# Substitutions in a nanobody against a putative zinc ribbon protein

The target was a putative zinc ribbon domain-containing protein from Chitinophagaceae. The site considered here comprised a helix and neighbouring loops.

Target sequence: MKNRQLCQSCSMPIEDPVLRGTQKDGSKSSEYCKYCYQDGAFVDPALTLDEMRSIVIRKMEENKIPEDIIEVAVSSLPHLKRWNQASLKR

Starting nanobody (VHH): QVQLVESGGGVVQPGRSLRLSCAASGFTSDVYRMGWYRQAPGKQRELVASIFSLSSSTNYADSVKGRFTISRDNSKNTMYLQMNSLKPEDTAVYYCARRDFPVFTPEEPKVYWGQGTQVTVSS

Computed backbone of the complex, before any changes:
């Protein structure tokens, strides 16, 4: 059984420590990737869930990921830690 | 090579308008956020406006809402900032910036900056 550690912002796998973001003290984040999170903060805090959906779709298409796998990744985004709290502020 | 070039700055009287342009070249990704930042002497650089490439959604600083409009022309690969009803507090160097989203790639995350264009609002 495989449980992947996923970025709680973009759903990218982050088992490889080189892909992890950083906390304010420079240590590696266990929850976010380096593209989403640096120095204890989101790299783009104004990013919306709809914008993240668009990013994930386009980048996965560029990497030739099959549409059914893209749909699974995109449908998981609202449940990730970053977006679950953000959706409550509407 | 990637390049961002601002133009359109100048000296104007309060209440007048300016239109800034940012020409982008050498970029290959169509997934990005572009924006205008400004820095007045002795102050930190602050976001003025941004636009997202895939949906053209926009964000504005509260201090410029209703006066400034960000837009882009994909045929010219250029982003614009229409600045109306300029005030002395809008005086700053304005920078064009671009953030790509290289998720799911081996690329390093980067923010690209232009060289800046001076806007001065004084009588």
């Amino acid at each position: 059984m495989k449980n992947r550690q996923l970025c709680q912002s973009c759903s990218m796998p982050i088992e490889d420590p080189v892909l992890r973001g950083t906390q304010k003290d420079g240590s590696k984040s266990s929850e976010y990737c380096k593209y989403c999170y640096q120095d204890g903060a989101f790299v783009d805090p104004a990013l919306t869930l709809d914008e993240m959906r668009s990013i994930v779709i386009r980048k996965m298409e560029e990497n030739k990921i099959p549409e059914d796998i893209i749909e699974v990744a995109v449908s998981s985004l609202p449940h990730l830690k970053r977006w679950n709290q953000a959706s409550l502020k509407r | 090579q990637v390049q961002l070039v601002e133009s359109g700055g100048g000296v104007v009287q309060p209440g007048r308008s300016l239109r800034l342009s940012c020409a982008a070249s050498g970029f290959t990704s169509d997934v990005y956020r572009m924006g205008w930042y400004r820095q007045a002497p002795g102050k930190q650089r602050e976001l003025v406006a941004s636009i997202f490439s895939l949906s053209s959604s926009t964000n504005y600083a509260d201090s410029v809402k209703g006066r400034f409009t960000i837009s882009r022309d994909n045929s010219k690969n250029t982003m614009y900032l229409q600045m109306n009803s300029l005030k002395p507090e809008d005086t700053a160097v304005y920078y064009c910036a671009r953030r790509d989203f290289p998720v799911f790639t081996p690329e390093e995350p980067k923010v690209y900056w232009g060289q800046g264009t001076q806007v001065t609002v004084s009588s």

The target's helix presented residues from Asp50 to Glu62, and its loops included Cys10, Tyr35, Val43 and Asp44. Numbering runs sequentially along each chain and follows no antibody scheme. All structures and binding effects here were predicted, and none was measured.

The starting nanobody could not be placed reliably on the target. Each variant was made from, and compared with, the best design so far, called the incumbent.

## Asp30 to Met

Changing the nanobody's Asp30 to Met, in CDR1, gave a variant that scored below the starting design. Neither had a dependable pose, so contacts could not explain the cost of exchanging this charge for a hydrophobic chain.

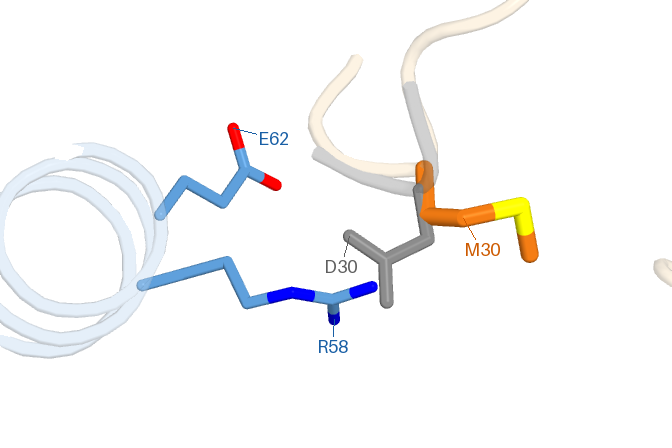
Asp30 to Met, with the old side chain in gray, the new one in orange, and target Arg58 and Glu62 in blue. Only one of the repeated predictions is pictured each time, with dashes for its possible hydrogen bonds; a bond that most other predictions lack is treated as absent in the text.

## Pro102 to Tyr

Pro102 to Tyr, in CDR3, also scored below the start. It replaced a backbone constraint with a large aromatic ring, but the complex remained too uncertain to interpret.

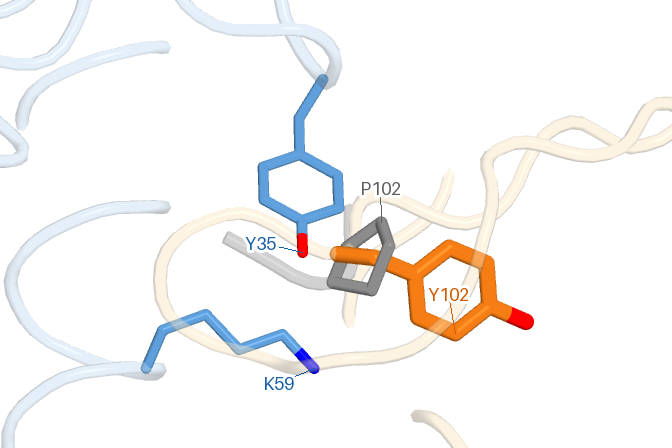
Pro102 to Tyr, with target Tyr35 and Lys59.

## Ser55 to Leu

With Ser55 to Leu in CDR2, the variant scored above the start and became the incumbent. A credible pose emerged, with the leucine lying against Asp50, Glu51 and Ser54 of the target helix. Even polar residues expose carbon surface, and leucine probably covered it better than the short serine could.

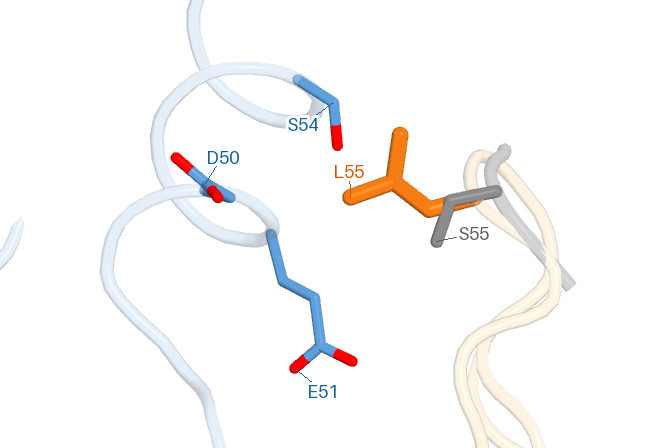
Ser55 to Leu, with target Asp50, Glu51 and Ser54.

## Phe104 to Gly

The CDR3 substitution Phe104 to Gly scored above the incumbent and was kept. The phenylalanine had rested against target Met12, Val56, Lys59 and Met60, whereas glycine only grazed target Tyr35. Lost packing would not itself explain a gain. Perhaps removing the ring, or freeing the backbone, let the rest of the loop settle better.

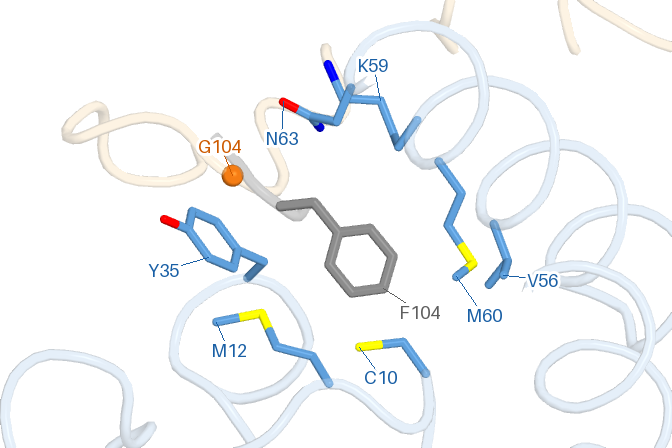
Phe104 to Gly, with target residues including Met12, Tyr35, Val56, Lys59 and Met60.

## Arg99 to Phe

Arg99 to Phe, in CDR3, scored far below the incumbent. Arginine had lain along target Val43 and Asp44 and hydrogen-bonded to the Val43 backbone. Phenylalanine, whose side chain has no donor, kept only the packing with Val43. The nanobody's Val103 also lost contact with target Tyr35, suggesting a wider disturbance of the loop.

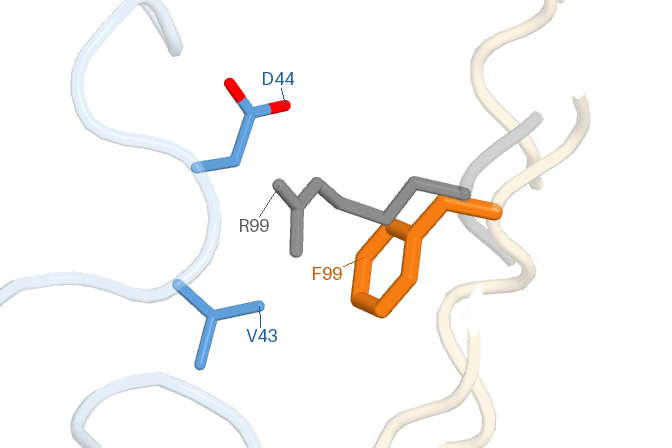
Arg99 to Phe, with target Val43 and Asp44.

## Glu107 to Pro

The variant carrying Glu107 to Pro in CDR3 scored below the incumbent. Either residue merely brushed target Tyr35, but elsewhere the nanobody's Val31, Arg99 and Val103 lost their packing with target Arg58, Asp44 and Tyr35, respectively. Proline's restricted backbone may have reshaped the loop and shifted the interface.

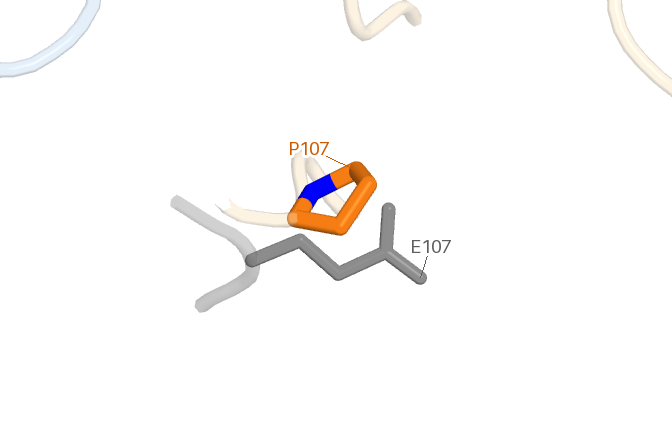
Glu107 to Pro, with no target residue near enough to be drawn.

## Arg33 to Lys

Arg33 to Lys, in CDR1, scored far below the incumbent. The arginine had leaned on target Asp44 and formed salt bridges with it and Glu51. With lysine the nanobody had no reliable placement. Positive charge alone was apparently insufficient, and spanning these carboxylates probably required arginine's reach and broad guanidinium group.

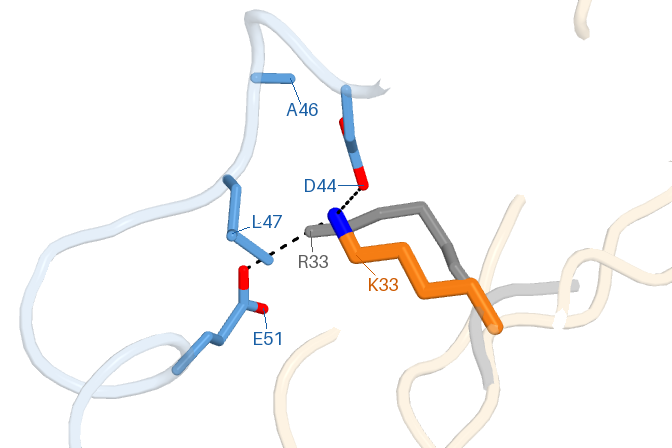
Arg33 to Lys, with target Asp44, Ala46, Leu47 and Glu51.

## Leu54 to Ile and Leu55 to Phe

Made together in CDR2, Leu54 to Ile and Leu55 to Phe scored far below the incumbent. Leu54 had covered target Ser54 and Arg58, while Leu55 met target Asp50, Glu51 and Ser54. The variant's pose was unresolved. Branching nearer the backbone or a bulkier ring could have spoiled the fit against the helix, but their effects could not be separated.

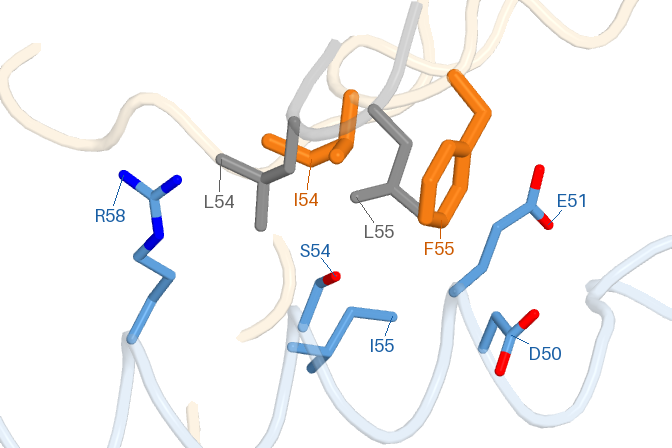
Leu54 to Ile and Leu55 to Phe, with target Asp50, Glu51, Ser54, Ile55 and Arg58.

## Leu54 to Gln

The single substitution Leu54 to Gln likewise scored far below the incumbent. Leucine's contacts with target Ser54 and Arg58 gave way to an uncertain pose. Since glutamine is roughly similar in size, its polar amide was plausibly a poor replacement for a hydrophobic tip.

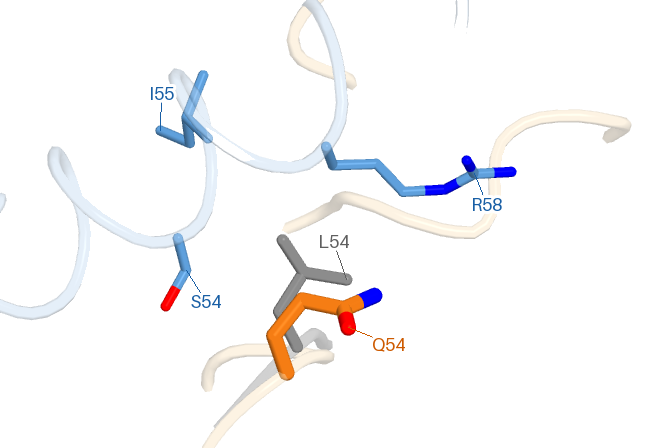
Leu54 to Gln, with target Ser54, Ile55 and Arg58.

## Ser57 to Arg

Changing Ser57 to Arg in CDR2 produced a variant scoring far below the incumbent. Serine had hydrogen-bonded to target Glu51. Although arginine could in principle pair with that acid, no convincing complex resulted. It may have been too long for the space, or competed with the nanobody's Arg33.

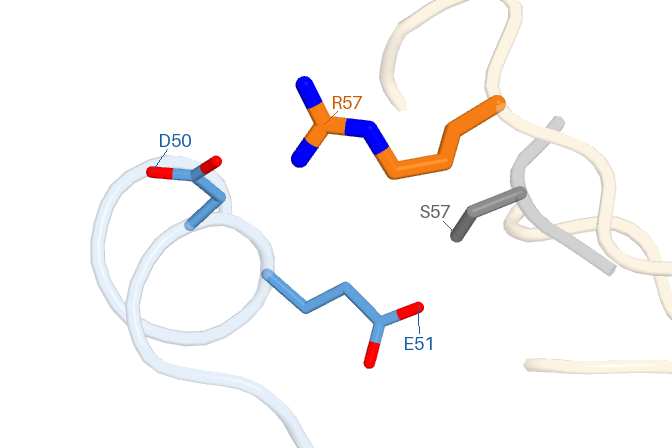
Ser57 to Arg, with target Asp50 and Glu51.

## Val103 to Leu

Val103 to Leu, in CDR3, scored above the incumbent and was carried forward with Leu55 and Gly104. Valine had contacted target Tyr35; leucine retained that contact and reached target Cys10 and Ile55 as well. The extra carbon seemed to let it fill a hydrophobic space between the target's loops and helix.

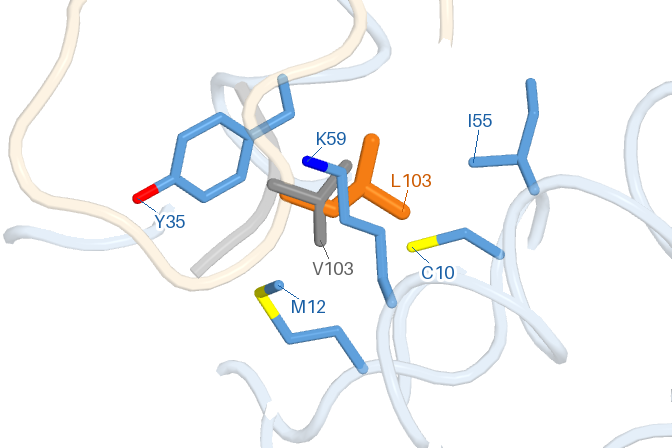
Val103 to Leu, with target Cys10, Met12, Tyr35, Ile55 and Lys59.

## Glu107 to Gln

Glu107 to Gln scored about level with the incumbent and was not adopted. Both residues made only glancing contact with target Tyr35. The charge at this CDR3 position therefore appeared unimportant, consistent with a backbone explanation for the earlier proline result.

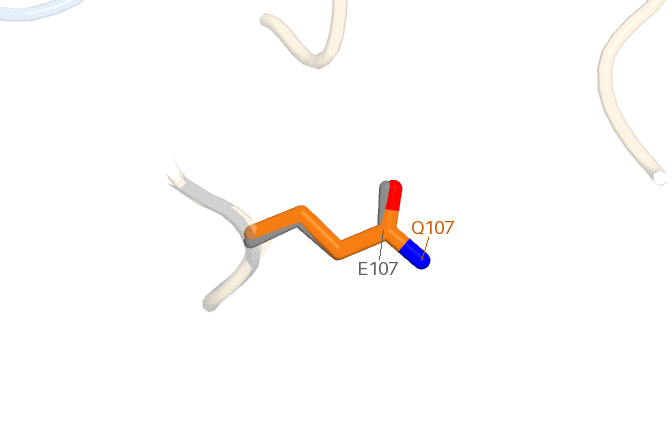
Glu107 to Gln, with no target residue within drawing distance.

## Arg33 to Trp and Thr105 to Val

A variant combining Arg33 to Trp in CDR1 with Thr105 to Val in CDR3 scored far below the incumbent. Previously, Arg33 had bridged target Asp44 and Glu51, and the Thr105 backbone had hydrogen-bonded to target Tyr35. Now no pose could be trusted. Loss of arginine was the likelier cause, given the lysine result, but neither substitution was tested alone.

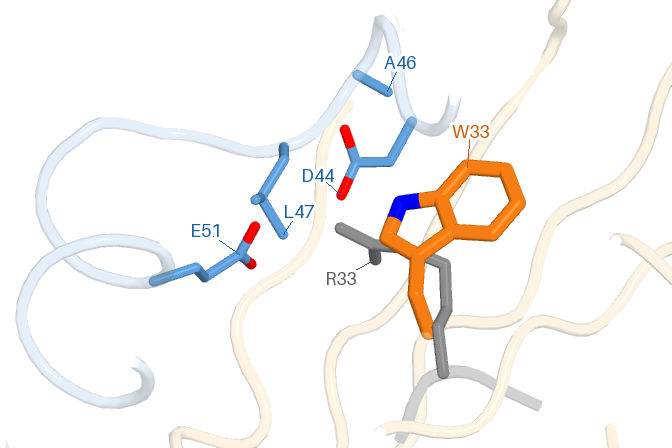
Arg33 to Trp, with target Asp44, Ala46, Leu47 and Glu51.

## Leu54 to Gly

With Leu54 to Gly in CDR2, the design scored far below the incumbent. Where leucine had nestled against target Ser54 and Arg58, glycine scarcely reached Ser54. The nanobody's Phe52 gained contact with that serine, while its Val31 lost target Lys59. Together with the glutamine result, this suggested a need for hydrophobic bulk here.

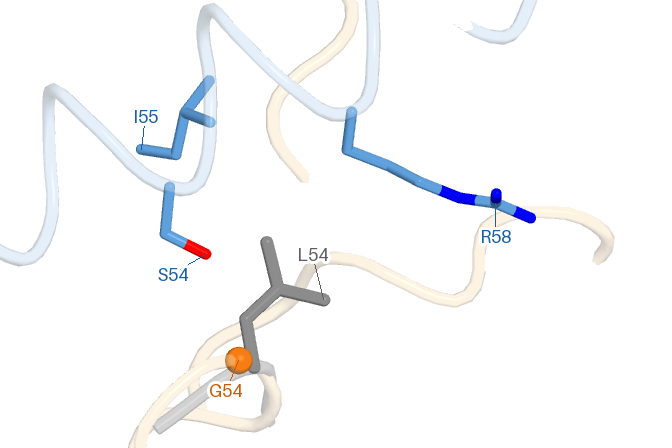
Leu54 to Gly, with target Ser54, Ile55 and Arg58.

## Pro102 to Val and Val111 to Thr

The CDR3 pair Pro102 to Val and Val111 to Thr scored above the incumbent, and both were retained. Position 102 sat against target Tyr35 before and after, and position 111 had no persistent target contact in either design. The contacts thus left the gain unexplained, and neither substitution could take individual credit.

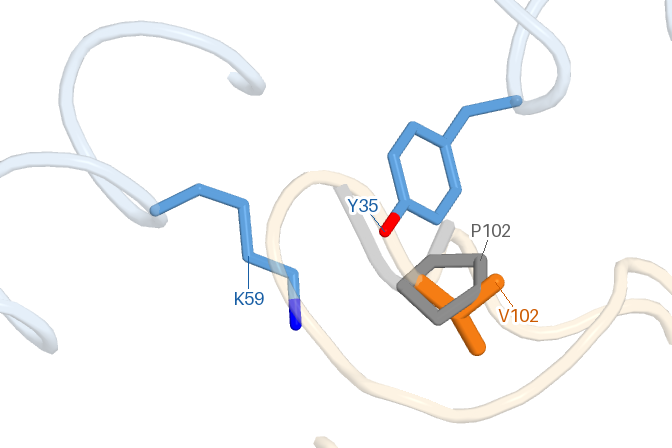
Pro102 to Val, with target Tyr35 and Lys59.

## Val31 to Ile

Val31 to Ile, in CDR1, scored on a par with the incumbent, so valine stayed. Valine had touched target Ile55, Arg58 and Lys59; isoleucine kept Arg58 and Lys59. The nanobody's Leu54 picked up target Ile55, while its Phe101 lost a backbone hydrogen bond to target Lys59. These rearrangements may have roughly cancelled.

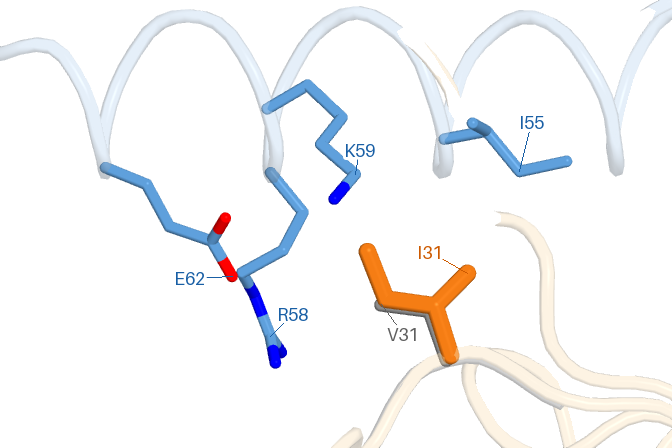
Val31 to Ile, with target Ile55, Arg58, Lys59 and Glu62.

## Asp30 to Tyr

The CDR1 substitution Asp30 to Tyr scored below the incumbent. Aspartate had formed a salt bridge with target Arg58, despite lying near the like-charged target Glu62. Tyrosine simply rested against Arg58. The ion pair was presumably worth more than the new packing and any relief from repulsion.

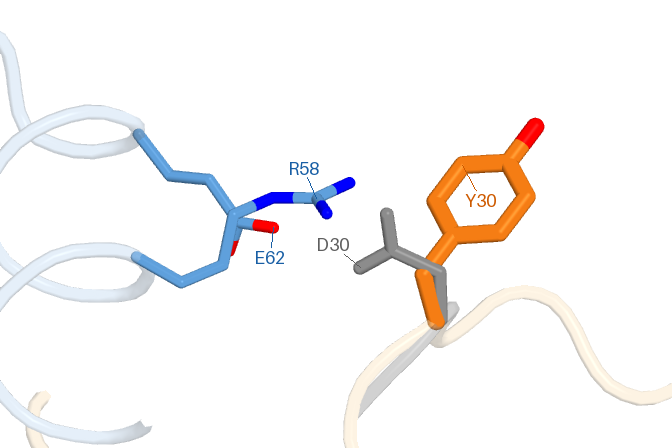
Asp30 to Tyr, with target Arg58 and Glu62.

## The resulting design and the target's preferences

The best design carried Ser55 to Leu, Pro102 to Val, Val103 to Leu, Phe104 to Gly and Val111 to Thr. It scored far above the start and had a confidently predicted interface.

Final sequence: QVQLVESGGGVVQPGRSLRLSCAASGFTSDVYRMGWYRQAPGKQRELVASIFSLLSSTNYADSVKGRFTISRDNSKNTMYLQMNSLKPEDTAVYYCARRDFVLGTPEEPKTYWGQGTQVTVSS

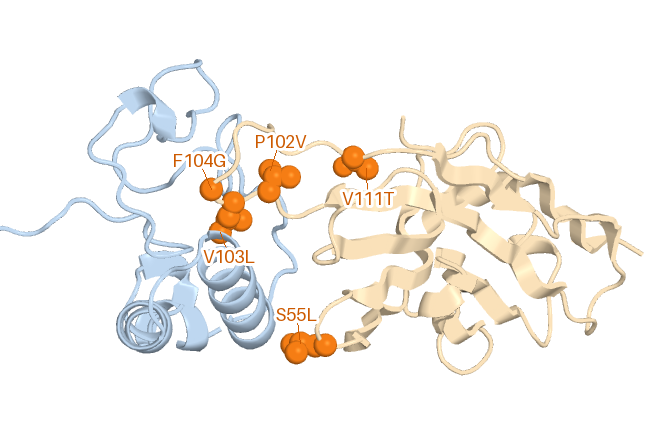
The whole final complex, with the target in pale blue, the nanobody in pale orange and side chains differing from the start as orange spheres.

The predictions favored hydrophobic side chains along the target helix. The nanobody's Val31, Phe52, Leu54 and Leu55 covered its face from Asp50 to Lys59, with leucine preferred among the residues tried at 54 and 55.

In CDR3, they favored leucine at 103, reaching target Cys10, Tyr35 and Ile55, and glycine over phenylalanine at 104. The nanobody's Val102, Pro109 and Thr105 backbone also gathered around target Tyr35. Its Phe101 lay against target Asp44, Leu47 and Ile55, and its Glu108 paired with target Lys34, although nanobody positions 52, 101, 108 and 109 were never varied.

The preferred polar residues were specific: arginine at 33 for target Asp44 and Glu51, a small hydrogen-bonding serine at 57 for Glu51, aspartate at 30 for Arg58, and arginine at 99 beside Val43. For the nanobody, the predictions argued against lysine at 33, glutamine or glycine at 54, arginine at 57, phenylalanine at 99, proline at 107, and methionine or tyrosine in place of the acid at 30.